The target was a DUF4258 domain-containing protein from a Candidatus Aenigmatarchaeota archaeon.

Target sequence: MIIGTMIKKKLDEESFYQKLRNYTRDKIECTPHSFFRFSEEQRKRFNCDFARDILLNRKPILAGLQYNGNYALFYDFEDNKLLRIMIIFISGRIRVLTFYTIEKHQLPKL

Starting nanobody, numbered sequentially: EVQLVESGGGVVQPGGSLRLSCVASRIGARLLYMAWYRQTPGNQRDWLATISSVGNTNYADSVKGRFTVSRDNAKNTVYLQMNSLRPEDTALYYCRDYVRGYWGQGTLVTVSS

The two are predicted to dock like this:
Amino acid sequence: MIIGTMIKKKLDEESFYQKLRNYTRDKIECTPHSFFRFSEEQRKRFNCDFARDILLNRKPILAGLQYNGNYALFYDFEDNKLLRIMIIFISGRIRVLTFYTIEKHQLPKL
Amino acid sequence: EVQLVESGGGVVQPGGSLRLSCVASRIGARLLYMAWYRQTPGNQRDWLATISSVGNTNYADSVKGRFTVSRDNAKNTVYLQMNSLRPEDTALYYCRDYVRGYWGQGTLVTVSS
């Protein structure tokens, strides 16, 4: 476990969501690494367009600032699943660092 | 609550075509990242296709080349054009709002000779 990815501070989900909504869709960027944990087949569903639509239109159920300065965001998705999206703010843009599903019981307890 | 309504299902012969529609009703929520699924009795829902809010699409291998997902944002509607239908396409078809997690009630497609 990398200590830097531990959540340092829980954020107010509504306030953080309003911050995200100040960005336009084109300011949210991904890399091939963003979706590395997904199979090629899964990336047909879980891709940057999905990440953008989630970030701009859904309040996370938990938002945390990590020790490394990145933000971990969690969203309800399917029965027993959550979406976990890690982002950073860089040069007026949002970069999606990682995106994958977790089981609901893996939601950090803060 | 469910805010999605599918329509366009029916009975068609093998080789036929159908066009399904999915509309968002009264909540004022624009359709965003949308998907089509289908379900046969006793089985889990199978993913078929996705369409992003800007119109980018992806398909399951089982339907690629036969099914086309599209959208008309002015009508707040997503479509599934199904061509070259086969008996194994018989199922209850659902649209899903991936952003909000809502499902429609489904529309039945029966492909029989």

All structures and binding effects here came from computation rather than experiment.

Round 1 put histidine in place of the binder's Leu32, lysine in place of Tyr33 and tyrosine in place of Arg96. These had respectively touched target Asn57, packed against target Asp49, Phe50 and Asp53, and formed a salt bridge with target Glu78. The variant ranked far worse than the start. It docked differently, with Lys33 pairing with target Asp76 and Tyr96 meeting target Arg58, suggesting that the original anchors had been lost.

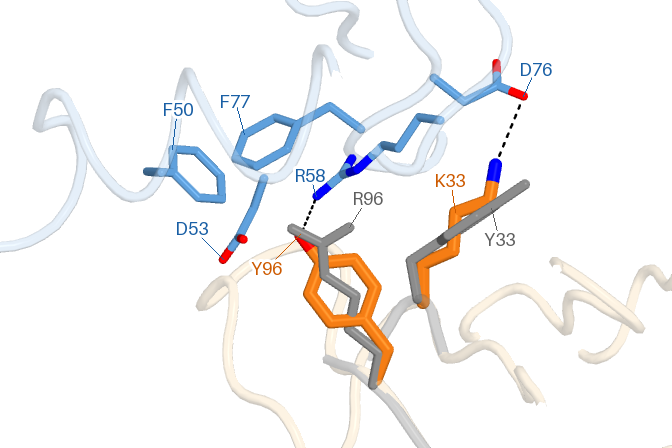
Lys33 and Tyr96 (orange) and their predecessors (gray) near target Arg58 and Asp76 (blue), with the old binder overlaid on the new pose. Each close-up shows one of several predicted models, with close polar atoms joined by dashes; some don't hold up in repeat predictions, and the text doesn't count them.

Round 2 returned to the start, with arginine in place of Leu32, glycine in place of Val54 and leucine in place of Val99. Their target partners had been Asn57, Arg25 and the Asp53/Ile54/Arg58 patch, respectively. The set was predicted to be strongly deleterious. No reliable pose emerged to explain why.

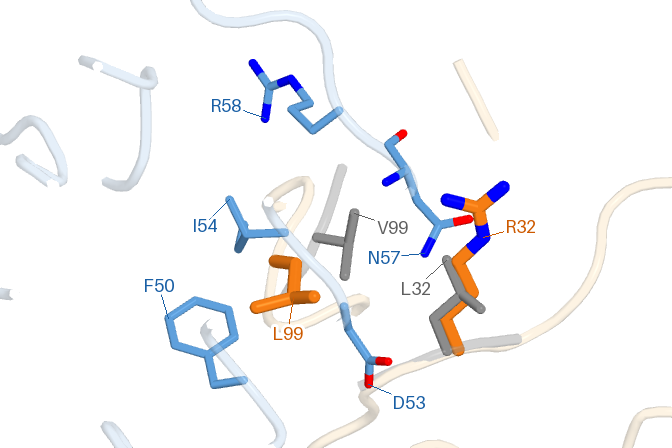
Leu99 and Arg32, overlaid on the earlier pose near target Ile54, Asn57 and Arg58.

Round 3 tried valine in place of Tyr33, lysine in place of Tyr98 and methionine in place of Val99. Both tyrosines had rested against target Phe50, and the valine against target Ile54. This design ranked much worse and could not be placed confidently. Removing two rings from around that phenylalanine may have cost too much packing.

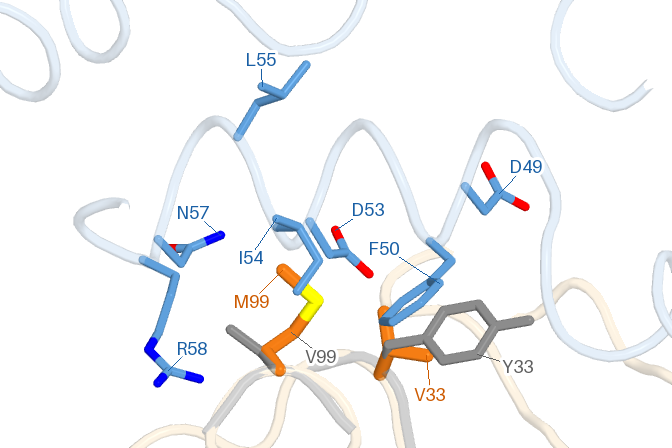
Met99 and Val33, overlaid on the earlier pose near target Phe50 and Ile54.

Round 4 introduced tyrosine in place of Leu32, aspartate in place of Asn56 and isoleucine in place of Val99, which had contacted target Asn57, Asp49 and Ile54, respectively. The combination ranked far worse. Tyr32 kept its contact and Ile99 additionally reached target Phe50, but Asp56 lost the hydrogen bond to target Asp49. Repulsion between the two carboxylates was a plausible cause.

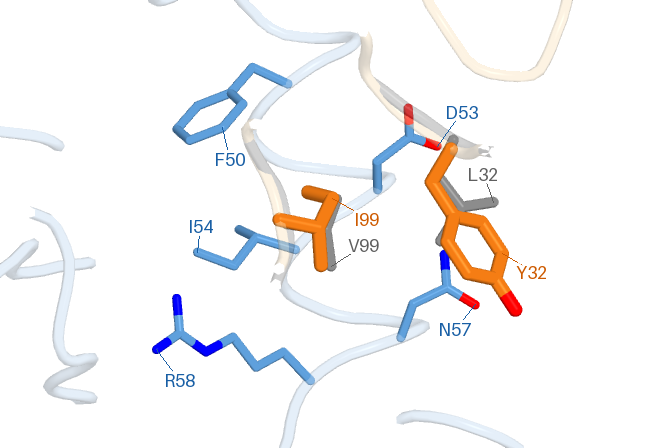
Ile99 and Tyr32 beside target Phe50, Ile54 and Asn57.

In round 5, alanine stood in place of both Leu32 and Asn56, neighbors of target Asn57 and Asp49. Leucine stood in place of Tyr33, which had hydrogen-bonded to target Asn47 and the backbone of target Arg45. The predicted effect was strongly deleterious. Leu33 still packed against target Phe50, but both alanines made only glancing contact. Lost hydrogen bonds probably outweighed gains such as one between binder Tyr37 and target Glu78.

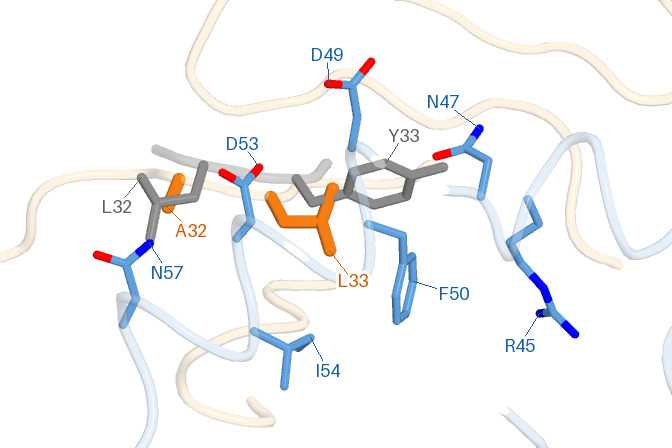
Leu33 and Ala32 near target Asn47, Phe50 and Asn57.

Round 6 combined leucine in place of Tyr33 with tryptophan in place of both Ser53 and Asn58. The old residues had hydrogen-bonded to target Asn47, Asp53 and Lys44, respectively. The result ranked far worse, with no dependable pose. Bulky rings may have fitted poorly at these small polar sites.

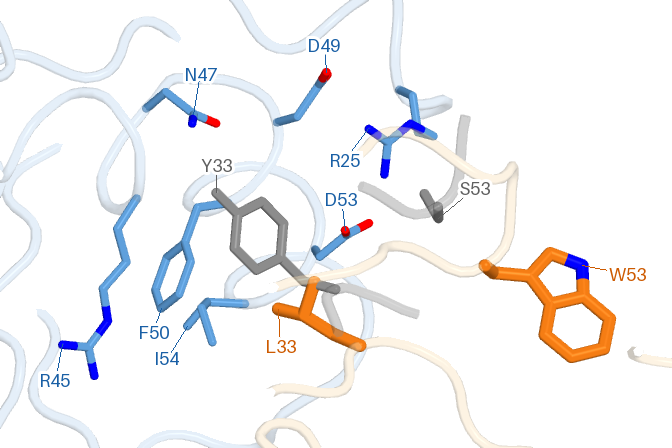
Leu33 and Trp53 with target Arg25, Phe50 and Asp53.

Round 7 used phenylalanine in place of Tyr33, histidine in place of Asn58 and alanine in place of Val99, which had lain against target Phe50, Lys44 and Ile54. The change was predicted to be roughly neutral, and the start remained the best design so far. Phe33 packed against target Asp53, Ile54 and Asn57, while His58 hydrogen-bonded to target Asp49. These contacts perhaps offset the packing that Ala99 gave up.

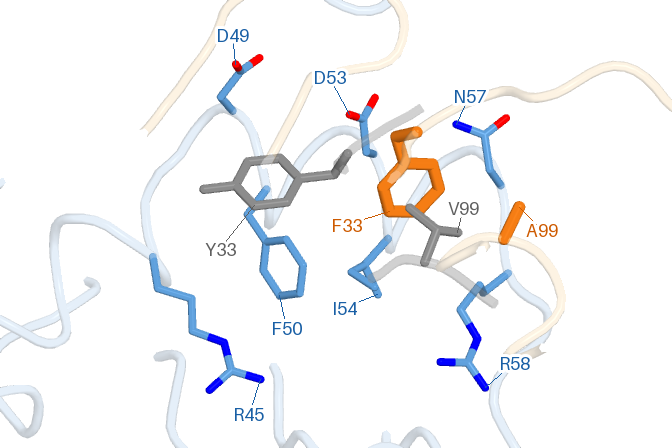
Phe33 and Ala99 near target Asp53, Ile54 and Asn57.

Round 8 put threonine in place of Leu32, isoleucine in place of Tyr33 and tryptophan in place of Arg96, previously in contact with target Asn57, Phe50 and Glu78. It ranked much worse. No convincing complex was found, possibly because an aromatic ring at 33 and a salt bridge disappeared together.

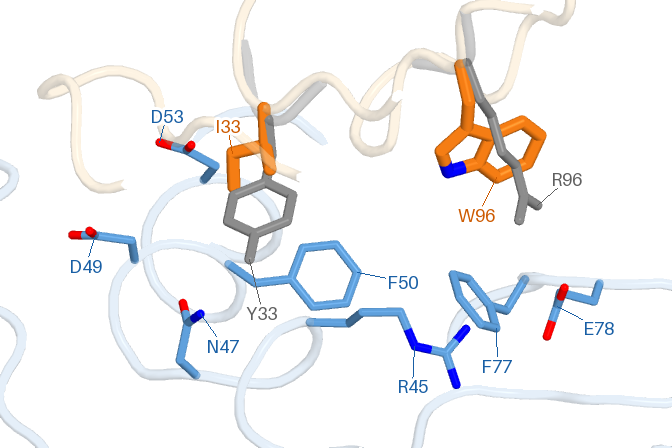
Ile33 and Trp96, overlaid on the earlier pose near target Phe50 and Glu78.

Round 9 altered the binder's CDR2 loop, with serine in place of both Thr50 and Asn58, and tyrosine in place of Ser53. The first two had hydrogen-bonded to the backbone of target Lys44, and the third to target Asp53. These replacements were predicted to be highly deleterious, and the pose was uncertain. Serine can form hydrogen bonds, but its smaller size, or tyrosine's bulk, may have spoiled the fit.

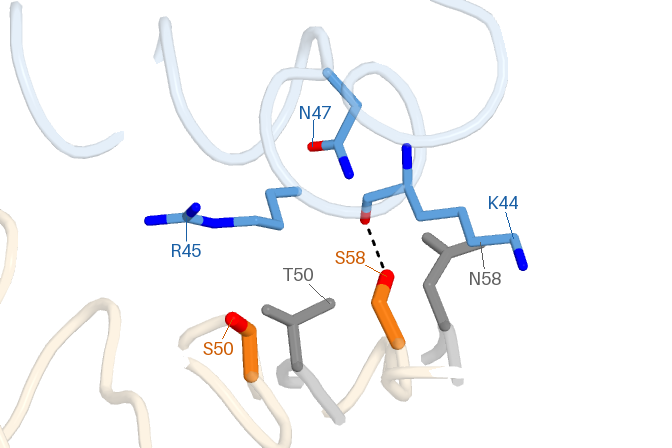
Ser58 and Ser50 beside target Lys44 and Arg45.

Round 10 changed the same partners of target Lys44 and Asp53, with tryptophan in place of Thr50, aspartate in place of Ser53 and glutamate in place of Asn58. The variant ranked far worse and lacked a trustworthy pose. Crowding at binder position 50 and an acid facing target Asp53 were possible liabilities.

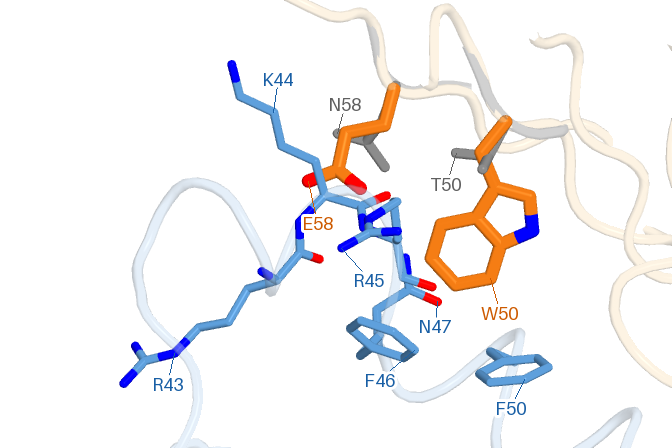
Glu58 and Trp50, overlaid on the earlier pose near target Lys44 and Arg45.

Round 11 brought isoleucine in place of Leu32, phenylalanine in place of Tyr33 and methionine in place of Arg100. The first two had touched target Asn57 and Phe50, whereas Arg100 had no persistent partner. This design ranked better and became the best design so far. Ile32 added contact with target Asp53, Phe33 kept the ring packing without the hydrogen bonds, and Met100 grazed target Arg58. Removing a positive charge near that arginine may have helped, although no replacement was tested alone.

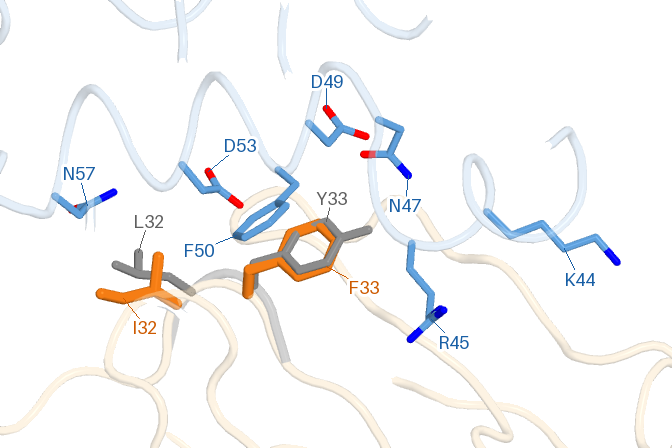
Phe33 and Ile32 with target Phe50, Asp53 and Asn57.

Round 12 built on that design, with leucine in place of Ile32, tyrosine in place of Phe33 and isoleucine in place of Val99. All three had touched target Asp53, and the valine also target Ile54, Asn57 and Arg58. The set was predicted to be beneficial and was carried forward as the best design so far. Tyr33 regained its hydrogen bonds, Ile99 reached target Phe50, and Met100 settled against target Arg58. Restored polar contacts and fuller hydrophobic packing could both have contributed. Ile99 had also appeared in round 4, suggesting that its companions caused that decline.

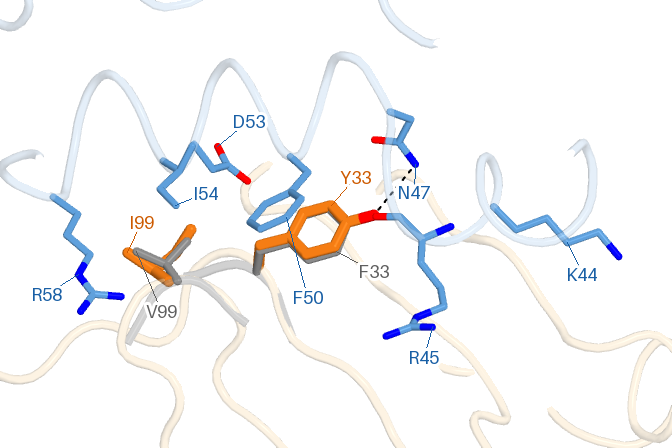
Ile99 and Tyr33 around target Asn47, Phe50 and Ile54.

Round 13 placed asparagine in place of Tyr33, phenylalanine in place of Tyr98 and valine in place of Ile99, all of which had packed against target Phe50. It ranked far worse than the round 12 design. Asn33 hydrogen-bonded to target Asp53, but Val99 no longer reached the phenylalanine, and binder Tyr37 and Thr50 lost hold of target Arg45. The network around that arginine had apparently loosened.

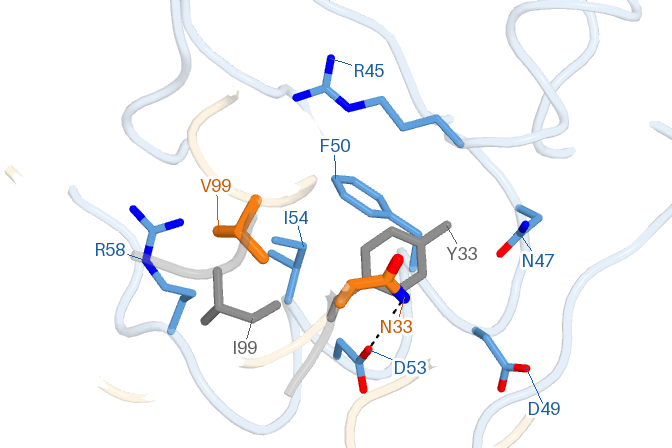
Val99 and Asn33 near target Arg45, Phe50 and Asp53.

Round 14 had glycine in place of both Tyr33 and Ser53, and phenylalanine in place of Tyr98. The tyrosines had hydrogen-bonded to target Arg45, and the serine to target Arg25 and Asp53. The prediction was strongly deleterious, with no reliable pose. Each replacement removed a bonding hydroxyl, and the glycines may also have made the loops too flexible.

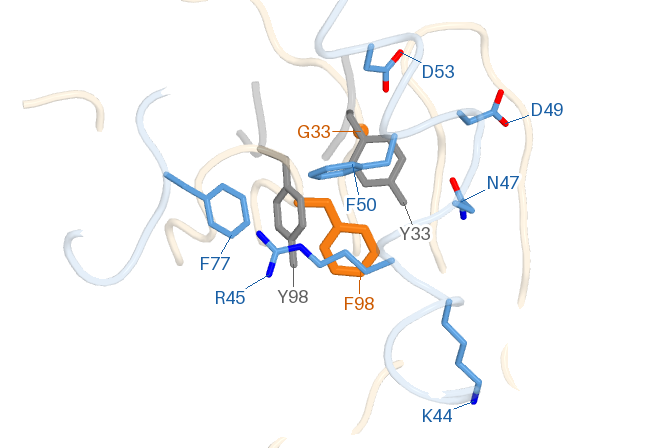
Gly33 and Phe98 with target Arg45, Phe50 and Phe77.

Round 15 tested histidine in place of Tyr33, leucine in place of Asn58 and proline in place of Ile99, formerly against target Phe50, Lys44 and Ile54. The design ranked much worse. Its pose shifted, with Leu58 only brushing target Lys44, Pro99 leaving target Arg58, and His33 bonding to target Asp53. Proline lacks a backbone NH and leucine a polar side chain, which may explain the slippage.

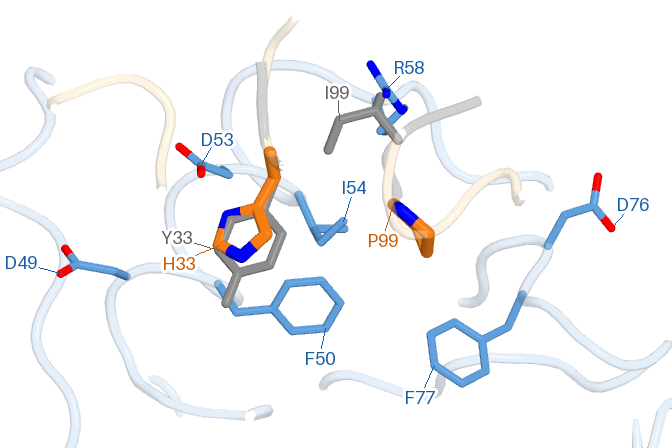
Pro99 and His33 near target Phe50 and Ile54, with the old binder overlaid on the new pose.

Round 16 put glutamate in place of both Thr50 and Tyr59, which had hydrogen-bonded to target Lys44, and arginine in place of Asn56, a partner of target Asp49. The combination was predicted to be highly deleterious. No confident placement was found despite the seemingly complementary charges, perhaps because long side chains could not reproduce the close polar contacts.

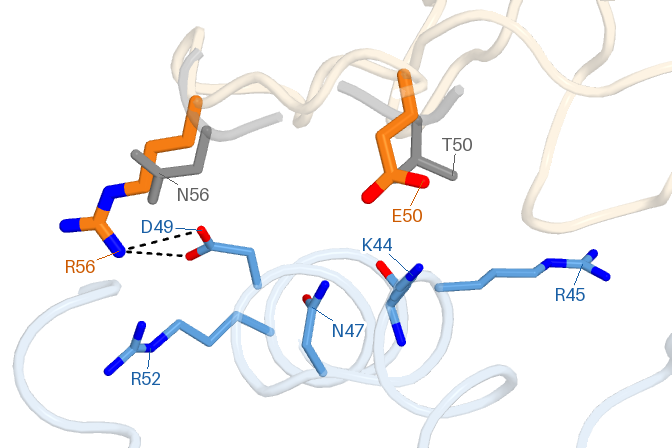
Arg56 and Glu50 near target Lys44, Arg45 and Asp49.

Round 17 used leucine in place of Tyr33, threonine in place of Asn56 and valine in place of Arg96, whose target partners had included Asn47, Asp49 and Glu78. It ranked far worse. Thr56 preserved its hydrogen bond, so the likelier causes were Val96's lost salt bridge and Leu33's missing polar contacts.

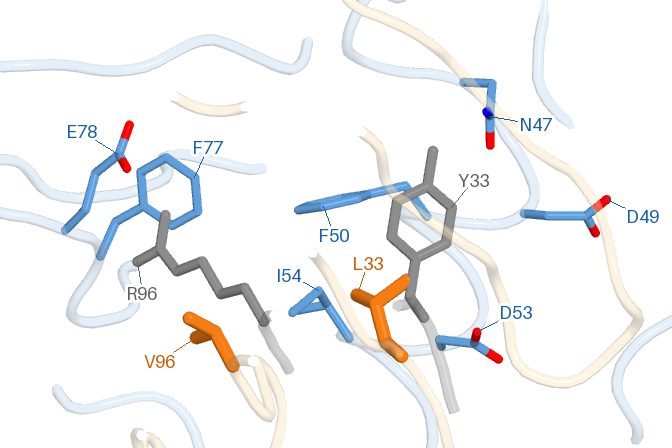
Leu33 and Val96 with target Phe50, Phe77 and Glu78.

Round 18 introduced histidine in place of Tyr59, proline in place of Tyr98 and glutamine in place of Ile99. The first had bonded through its backbone to target Lys44, and the others had packed against target Phe50. The set was predicted to be strongly deleterious. His59 lost contact, Pro98 left target Arg45 and Phe77, and Gln99 left target Phe50. New salt bridges to target Asp79 and Arg58 apparently could not compensate.

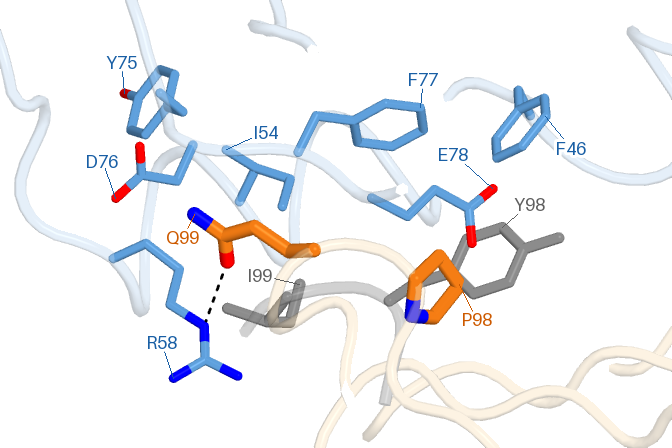
Gln99 and Pro98 near target Ile54, Arg58 and Glu78, with the old binder overlaid on the new pose.

The round 12 design was the best overall and ranked far better than the start, with a confidently modelled interface. It differed only by isoleucine in place of Val99 and methionine in place of Arg100.

Final sequence: EVQLVESGGGVVQPGGSLRLSCVASRIGARLLYMAWYRQTPGNQRDWLATISSVGNTNYADSVKGRFTVSRDNAKNTVYLQMNSLRPEDTALYYCRDYIMGYWGQGTLVTVSS

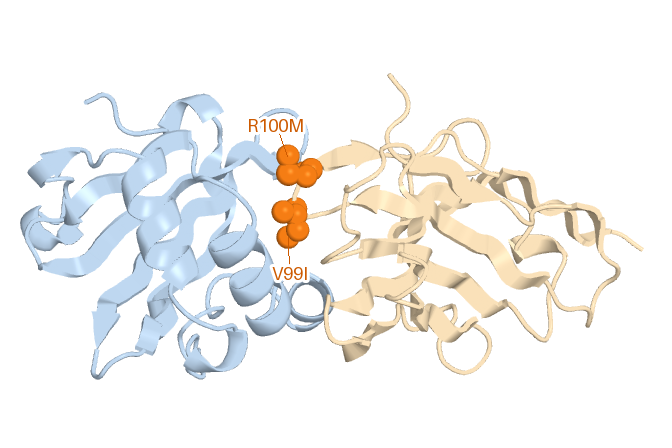
The final complex, with the target pale blue, the binder pale orange, and Ile99 and Met100 as orange spheres.

The predictions favored aromatic residues at binder positions 33 and 98, around target Phe50. Tyrosine supplied both packing and hydrogen bonds, though phenylalanine was tolerated at 33. They also favored the hydrophobic pair Ile99 and Met100 along target Ile54 and Arg58, and binder Arg96 opposite target Glu78. Compact polar residues at binder positions 50, 53, 56 and 58 suited target Lys44, Asp49 and Asp53. Because replacements came in groups, the things to avoid remained inferences: losing the six-membered ring at 33, crowding CDR2 with large side chains, placing acids opposite the target's aspartates, and putting proline at 98 or 99.